Engineer: The target is a bacterial phospholipase D family protein, possibly just one domain of it, and the binder is a nanobody.

Target sequence: MRKKSIHVAAYSFTSKPIATALYMASIRGVDVKVIADKKSNSGKYSAVNYLANHNVPVRLNGNYPIFHHKFMVIDGVSLETGSFNYSAAAASKNAENVLLLWNVPQIAANYDNEWNKLWNEATLIKPNY

Starting nanobody: QVQLVESGGRLVQTGGSLRLSCAASGDTDSILEMGWFRQAPGKEREFVAAITWDGGITYYADSVAGRFTISRDNAKNTVALQMNSLKPEDTAIYYCAAVSQPPGEFPELYWGQGTQVTVSS

Here is the predicted structure of the unmutated complex.
Amino acid sequence: MRKKSIHVAAYSFTSKPIATALYMASIRGVDVKVIADKKSNSGKYSAVNYLANHNVPVRLNGNYPIFHHKFMVIDGVSLETGSFNYSAAAASKNAENVLLLWNVPQIAANYDNEWNKLWNEATLIKPNY
Amino acid sequence: QVQLVESGGRLVQTGGSLRLSCAASGDTDSILEMGWFRQAPGKEREFVAAITWDGGITYYADSVAGRFTISRDNAKNTVALQMNSLKPEDTAIYYCAAVSQPPGEFPELYWGQGTQVTVSS
Repeated sequence: MRKKSIHVAAYSFTSKPIATALYMASIRGVDVKVIADKKSNSGKYSAVNYLANHNVPVRLNGNYPIFHHKFMVIDGVSLETGSFNYSAAAASKNAENVLLLWNVPQIAANYDNEWNKLWNEATLIKPNY
Repeated sequence: QVQLVESGGRLVQTGGSLRLSCAASGDTDSILEMGWFRQAPGKEREFVAAITWDGGITYYADSVAGRFTISRDNAKNTVALQMNSLKPEDTAIYYCAAVSQPPGEFPELYWGQGTQVTVSS
């Protein structure tokens, strides 16, 4: 039986609207997991700490000079990807693109395989209330 | 900052119906969504149903879809859960929950104290 899930790979993650949507999905039972770049998410405005403190599994990947991915795999069959950082600047100031692919199970599986590799090498953020 | 009070839990027979109610008070202007969770003995708390404050969009766990209906009271700040075709596996403590997001903040989840629903064979 297919589980509802959202697997996120992010570079800089400061967007309150996106973090809110991910949190609300998680409390409704969606399996939400987030990987983010270690260096870019050390600040107090980063959404990674909010999500980690609210029972959303978050890992930081610092194994690359820049962890620069910006994608979500949805339910293992759909994909959002592009140049768009999950930040206010990307939403309002930058020239960005976003591609949303619905029901593309082969493409989504390729992204989810990469996501799983990156997740397995990343470090879990412990809640810090 | 948000207080939630549930009512309506009781003993009912299999196949019966029950209506739970939850009233929110305190800082209610920032509520985004309200809903219900349940926890059976020895199990983790699980999502049951939710309704958004704007637009009235509803969500249901697969296990209750078609049997339970969540609604928002026109008097505001109150949600109800109509539970039909009850089964013994619906036996649990039912908790009201609210998601509140004051301006400029991340959202927080608030819980009521729970109301016991028991479905007998």

How does it sit?

Analyst: Against a helical face. All structures and binding effects here are computed, not measured. Numbering is sequential along each chain, not an antibody scheme.

The binder's Glu33, in CDR1, packs on target Met24 and forms a salt bridge with target Arg28. Framework Phe47 and CDR2 Tyr59 also lie against that arginine, while framework Phe37 and CDR3 Leu109 cover target Ile27. Elsewhere in CDR3, Phe106 rests on the target's Lys16, Ala19, Ala47 and Tyr50, and Pro107 on its Thr20, Tyr23 and Tyr50. Binder Gln101 and Glu108 hydrogen-bond to target Thr20 and His54, respectively.

Engineer: Does mutating proline 107 to asparagine undermine what the starting design does well?

Analyst: Yes, predicted binding falls. Besides packing, the proline makes a backbone hydrogen bond to target Tyr50; with asparagine, no reliable pose emerges. A polar side chain may fit poorly so close to the target's aromatic rings.

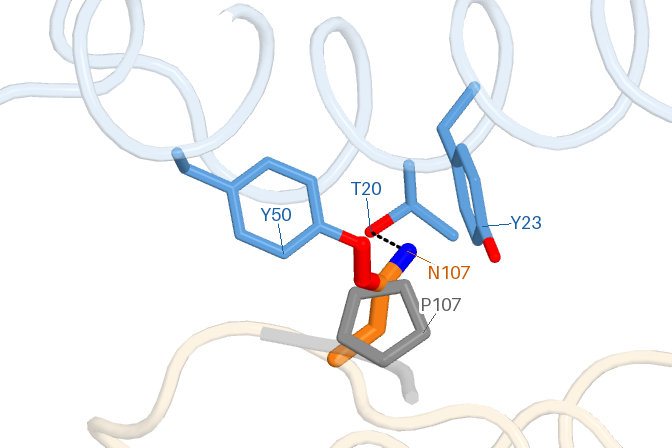
Proline 107 to asparagine near target Thr20, Tyr23 and Tyr50, with the old side chain gray, the new one orange and target residues blue. Here and below, any dashes link polar atoms that lie close in one sampled model; the text counts only contacts that most of the models share.

Engineer: What do threonine 52 to serine and serine 100 to alanine together do to the strength of the complex?

Analyst: They are predicted to strengthen it, making this the best design so far. Neither position, in CDR2 and CDR3 respectively, holds a steady target contact before or after. The contacts don't explain the gain, and neither mutation can take the credit alone.

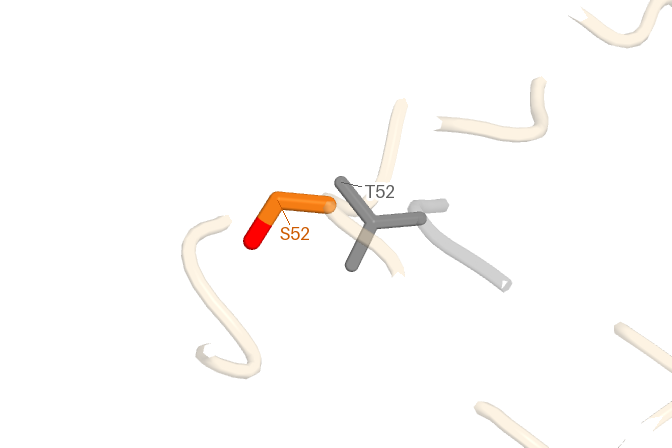
Threonine 52 to serine, with no target residue near enough to draw.

Engineer: True or false: leucine 32 to glutamine would cost some binding.

Analyst: True, the model predicts a loss. In the best design so far, this CDR1 leucine packs on target Met24, and the variant has no dependable pose. An amide is probably a poorer partner for the greasy methionine.

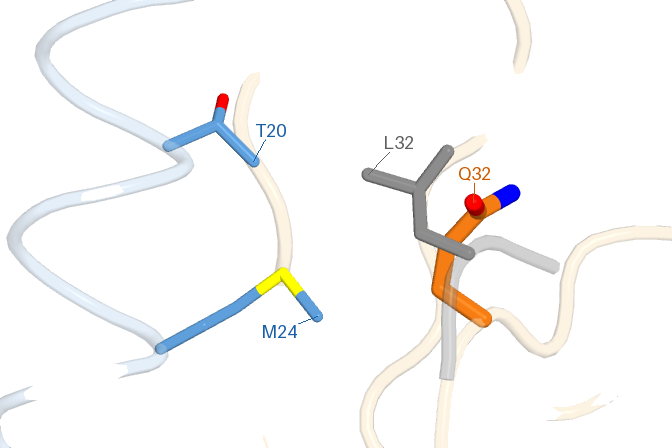
Leucine 32 to glutamine beside target Thr20 and Met24.

Engineer: Does the glutamate 33 to aspartate variant bind less well than the best design so far?

Analyst: Yes, far less well in the prediction, with no trustworthy pose. Aspartate keeps the charge but is one carbon shorter, so it may be unable to both lie on target Met24 and reach Arg28 as glutamate does.

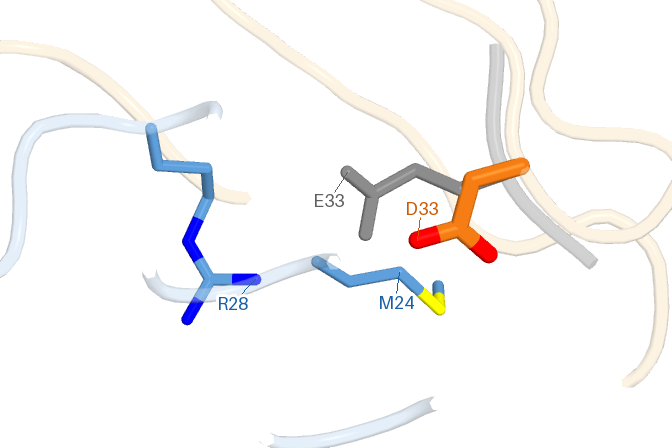
Glutamate 33 to aspartate beside target Met24 and Arg28.

Engineer: Is glutamine 101 to leucine, with phenylalanine 106 to leucine, worth it?

Analyst: Probably not; binding is predicted to fall sharply, and the binder's placement becomes uncertain. Leucine cannot make Gln101's side-chain hydrogen bond to target Thr20, and it lacks the ring that Phe106 spreads across target Lys16, Ala19, Ala47 and Tyr50. Either could be responsible.

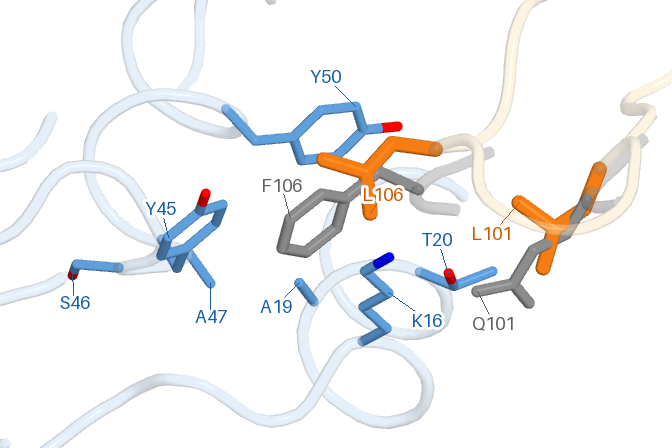
Glutamine 101 and phenylalanine 106, each mutated to leucine, near target Lys16, Thr20 and Tyr50.

Engineer: If we mutated alanine 50 to tryptophan and glutamate 105 to aspartate, would binding suffer?

Analyst: Yes, badly, by the prediction. The binder's Ala50, in CDR2, only grazes target Arg28, as its Glu105 does target Lys16. The variant finds no convincing pose. Tryptophan might crowd the arginine, but the aspartate's share can't be separated out.

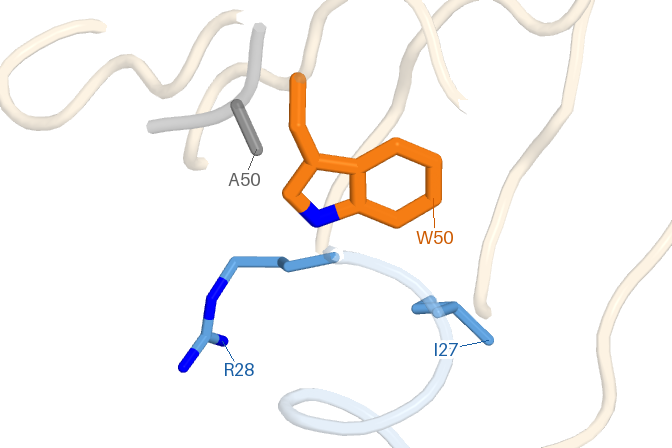
The binder's alanine 50 to tryptophan near target Ile27 and Arg28.

Engineer: Does glutamate 33 to tyrosine undermine the best design so far?

Analyst: Yes, severely, in the model, and no clear pose remains. Tyrosine could in principle pack on target Met24, but it brings bulk and no negative charge for Arg28. With the aspartate result, that suggests both reach and charge matter.

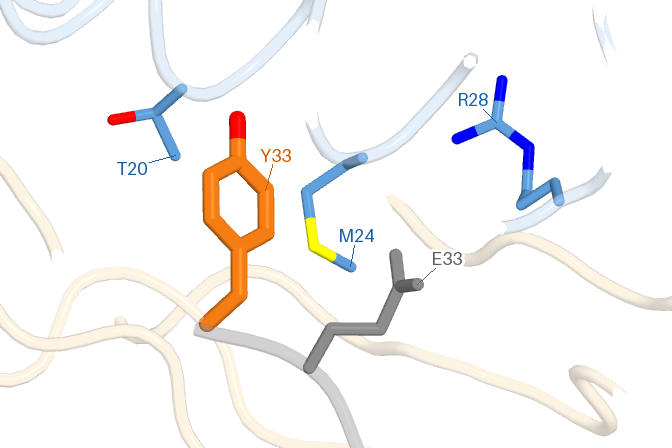
Glutamate 33 to tyrosine near target Thr20, Met24 and Arg28.

Engineer: What does methionine 34 to valine do to the complex?

Analyst: It strengthens predicted binding and joins Ser52 and Ala100 in the best design so far. Neither side chain steadily touches the target, so contacts give no explanation. This position usually faces a nanobody's core, and valine might subtly reposition the neighboring Leu32 and Glu33.

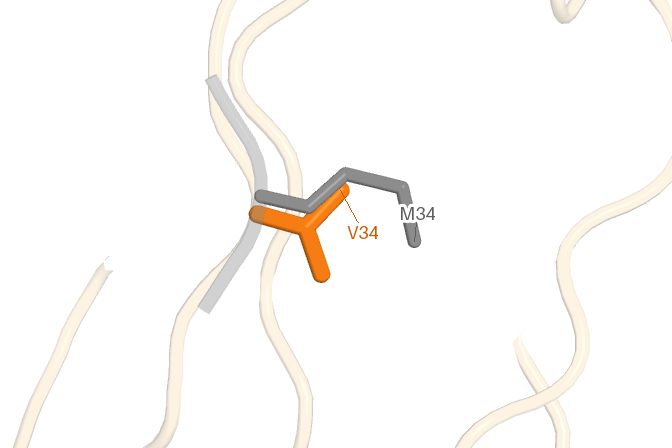
Methionine 34 to valine, with no target residue close enough to show.

Engineer: True or false: leucine 32 to phenylalanine would give up some binding.

Analyst: True, and the computed loss is large. Leucine's packing on target Met24 gives way to an unresolved pose. Since phenylalanine is hydrophobic too, the spot seems to care about size and shape as well.

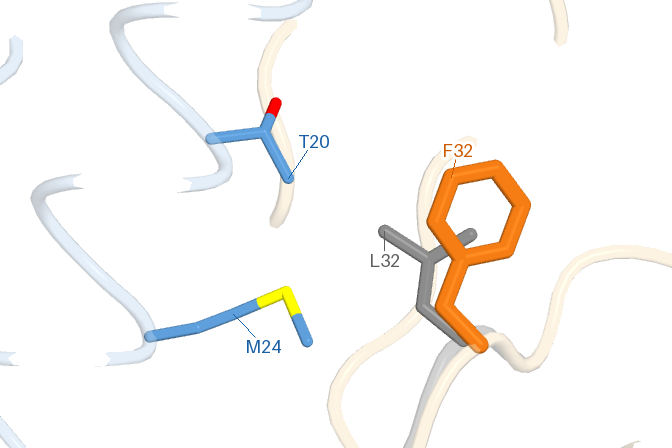
Leucine 32 to phenylalanine beside target Thr20 and Met24.

Engineer: Does a variant with leucine 32 to isoleucine and proline 107 to phenylalanine bind less well?

Analyst: Yes, predicted binding is much weaker, with no credible pose. Isoleucine moves the branch point of the side chain facing target Met24, while phenylalanine puts a large ring where proline fits against target Thr20 and Tyr50. Crowding at 107 is plausible, but the pair doesn't isolate it.

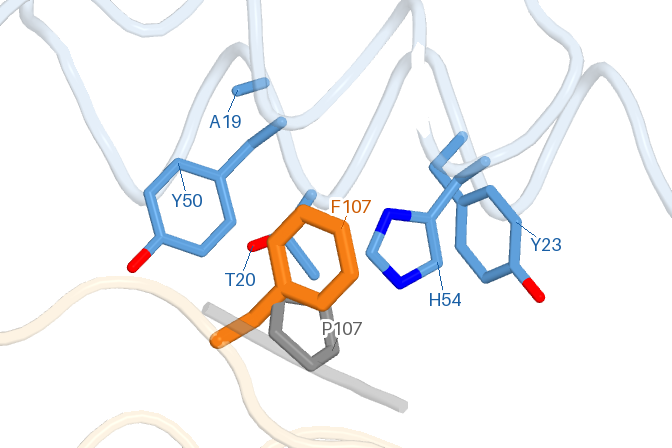
Proline 107 to phenylalanine among target Ala19, Thr20, Tyr23, Tyr50 and His54.

Engineer: I'm thinking about leucine 109 to proline. Worth it?

Analyst: Not for binding; little change is expected, so leucine stays. Proline packs on target Tyr23 where leucine packs on Ile27, and the binder's Val99 also gains contact with Tyr23. One nonpolar contact seems to substitute for another.

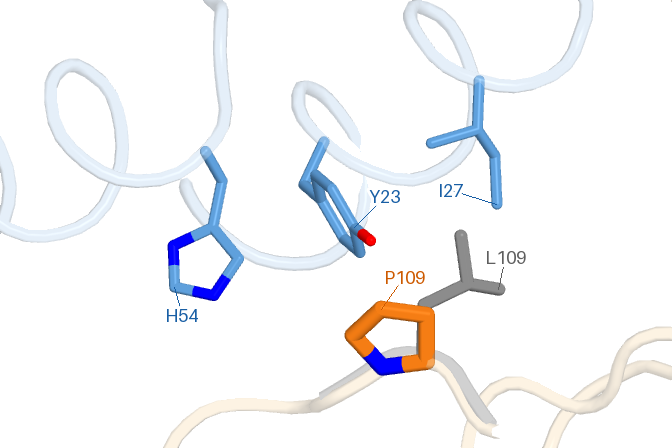
Leucine 109 to proline near target Tyr23, Ile27 and His54.

Engineer: And with leucine 109 to serine, would binding suffer?

Analyst: No, it is predicted to hold steady, so the best design so far stands. Serine gives up the packing on target Ile27 but hydrogen-bonds to target Tyr23, which binder Val99 again leans on. Tyrosine offers both a ring and a hydroxyl, which may explain why such different neighbors work.

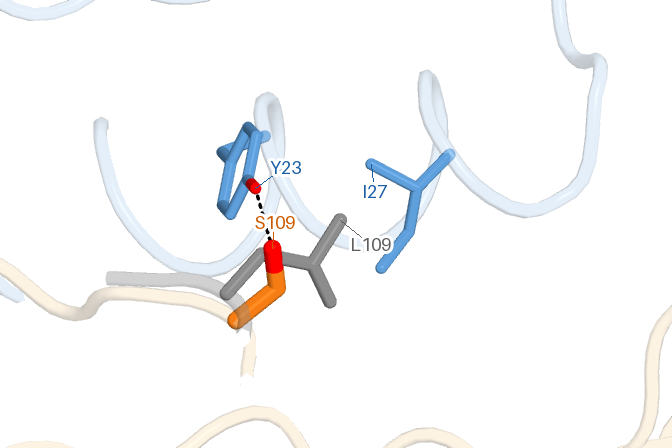
Leucine 109 to serine beside target Tyr23 and Ile27.

Engineer: Do glutamate 33 to arginine and leucine 109 to tryptophan together undermine the binder's hold?

Analyst: Yes, modelled binding weakens, and the pose shifts. Binder Arg33 leaves target Met24 and Arg28 to hydrogen-bond with Asn55. Binder Trp109 leaves target Ile27, packing on His54 and hydrogen-bonding to the Asn53 backbone. The binder also loses Tyr59's contact with Arg28, Val99's with Met24 and Gln101's bond to Thr20. Repulsion between the arginines could drive the move, though tryptophan may contribute.

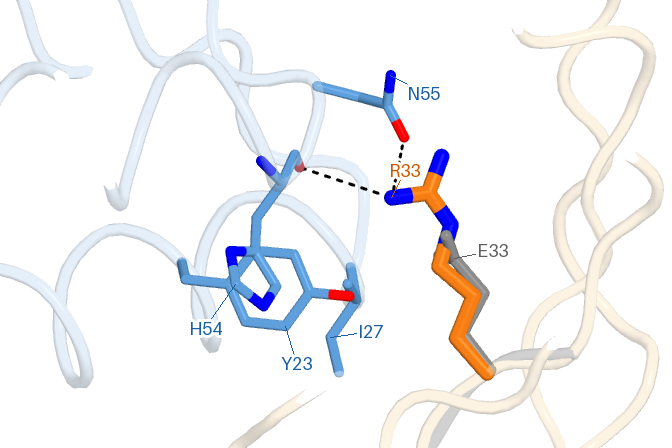
Glutamate 33 to arginine, with the old binder laid onto the new pose, near target Tyr23, Ile27, His54 and Asn55.

Engineer: What do glutamate 33 to tryptophan and glycine 104 to phenylalanine do to the strength of the complex?

Analyst: They weaken it greatly in the prediction, leaving no settled pose. Tryptophan cannot keep the salt bridge to target Arg28, and phenylalanine adds bulk where the CDR3 glycine just brushes target Lys16. The result fits the other losses at 33, but either mutation could be at fault.

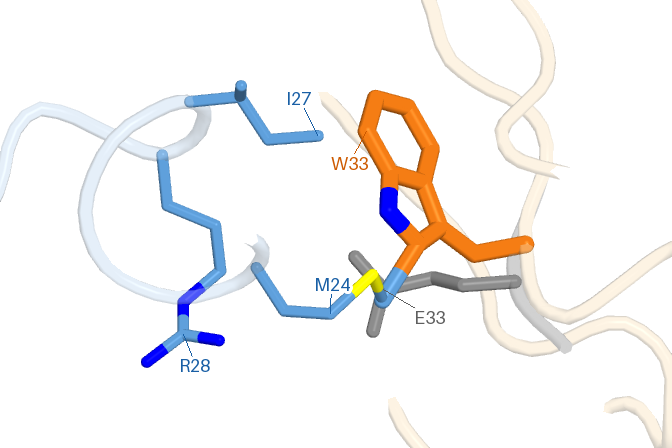
Glutamate 33 to tryptophan near target Met24, Ile27 and Arg28.

Engineer: True or false: tyrosine 59 to phenylalanine with phenylalanine 106 to proline would cost binding.

Analyst: True, a steep loss is predicted, and the pose is uncertain. Position 59 keeps the ring that lies on target Arg28, losing only a hydroxyl. Position 106 loses its ring against target Lys16, Ala19, Ala47 and Tyr50 and gains a backbone constraint. That looks the likelier cause, though it isn't isolated.

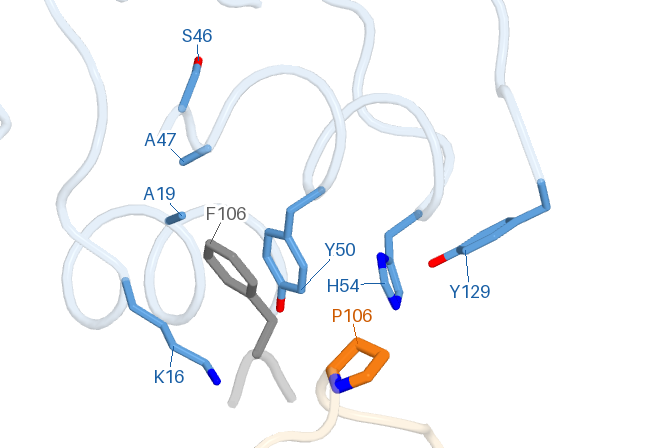
Phenylalanine 106 to proline near target Lys16, Ala19, Ala47 and Tyr50.

Engineer: Does the proline 107 to glycine variant bind less well than the best design so far?

Analyst: No, it is predicted to bind far better, and it is carried forward. Proline's packing on target Thr20 and Tyr50 goes, but the backbone now hydrogen-bonds to both, where it bonded only to Tyr50. Binder Gln101 gains packing on Thr20 and a hydrogen bond to the backbone of target Lys16, and binder Gly104 bonds to Lys16 through its own backbone.

Glycine has a backbone NH that proline lacks. So does asparagine, so the advantage probably also comes from glycine's small size and flexibility, which may let the loop settle closer.

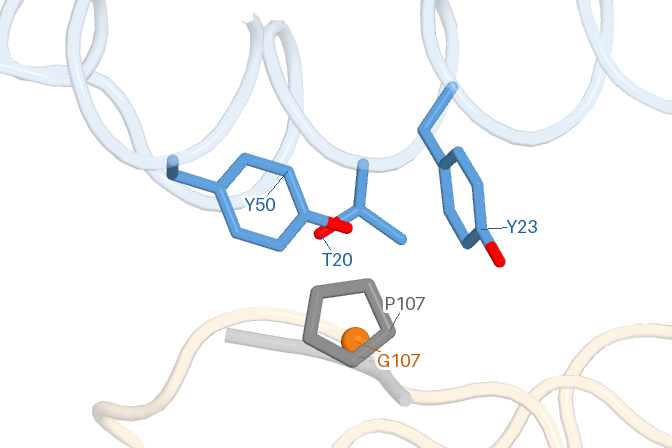
Proline 107 to glycine beside target Thr20, Tyr23 and Tyr50.

Engineer: Would phenylalanine 106 to isoleucine be worth making?

Analyst: Probably not; predicted binding drops steeply. Isoleucine still packs on target Lys16 and Tyr50 but loses Ala19 and Ala47. Small alanines leave room on a helical surface, and the broad ring apparently fills it as a shorter, branched side chain cannot.

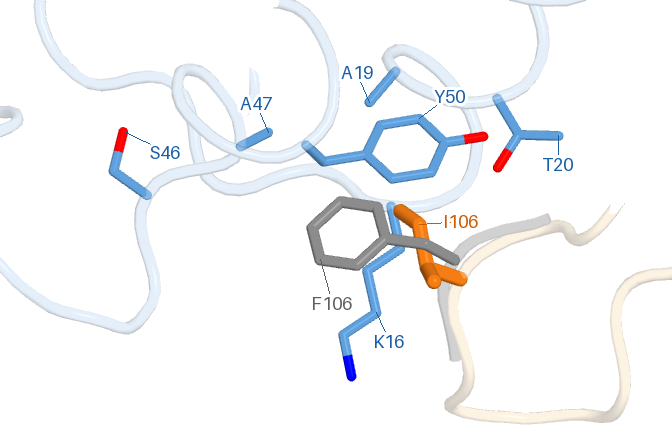
Phenylalanine 106 to isoleucine near target Lys16, Ala19, Ala47 and Tyr50.

Engineer: If leucine 109 were mutated to arginine, would binding suffer?

Analyst: No, it is expected to stay about level, so leucine is kept. Leucine now packs on both target Tyr23 and Ile27. Arginine preserves both contacts, probably through its long stem, and adds a hydrogen bond to Tyr23 with no evident benefit.

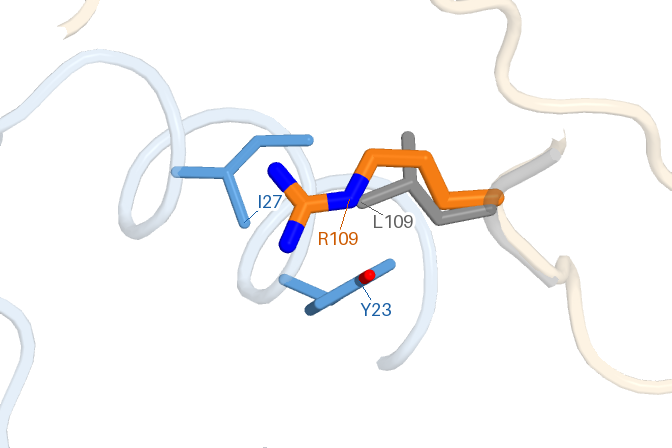
Leucine 109 to arginine beside target Tyr23 and Ile27.

Engineer: Which design is best overall?

Analyst: The one combining methionine 34 to valine, threonine 52 to serine, serine 100 to alanine and proline 107 to glycine. It is predicted to bind far better than the starting design, with a confidently modelled interface.

Final nanobody: QVQLVESGGRLVQTGGSLRLSCAASGDTDSILEVGWFRQAPGKEREFVAAISWDGGITYYADSVAGRFTISRDNAKNTVALQMNSLKPEDTAIYYCAAVAQPPGEFGELYWGQGTQVTVSS

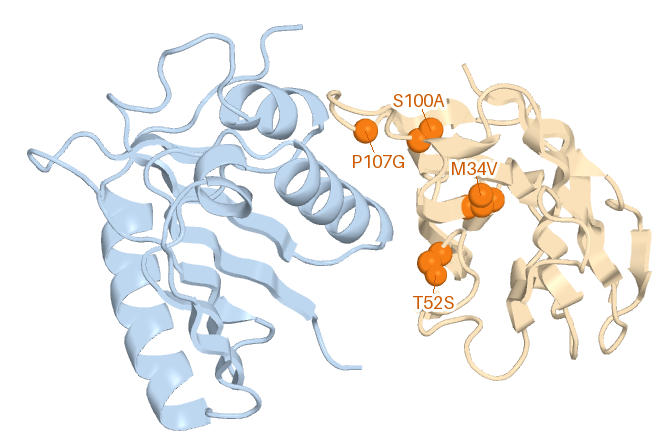
The whole final complex, with the target pale blue, the binder pale orange and side chains that differ from the start as orange spheres.

Engineer: So what does this target want from a binder?

Analyst: Around target Met24 and Arg28, the predictions favor leucine at binder position 32 and glutamate at 33, for its reach and charge. The binder's Phe47, Tyr59 and Val99 complete that patch, and Phe37 covers target Ile27.

In CDR3, they favor phenylalanine at 106 to span target Lys16, Ala19, Ala47 and Tyr50, and glycine at 107 for backbone hydrogen bonds to Thr20 and Tyr50. Binder Gln101, Gly104 and Glu108 supply further hydrogen bonds, though none is tested alone. Position 109 tolerates leucine, proline, serine or arginine. Val34 and the Ser52 and Ala100 pair are favored without steady target contact.

They argue against a polar or aromatic residue at 32, a shorter or uncharged one at 33, losing the ring at 106, and asparagine or probably anything bulky at 107.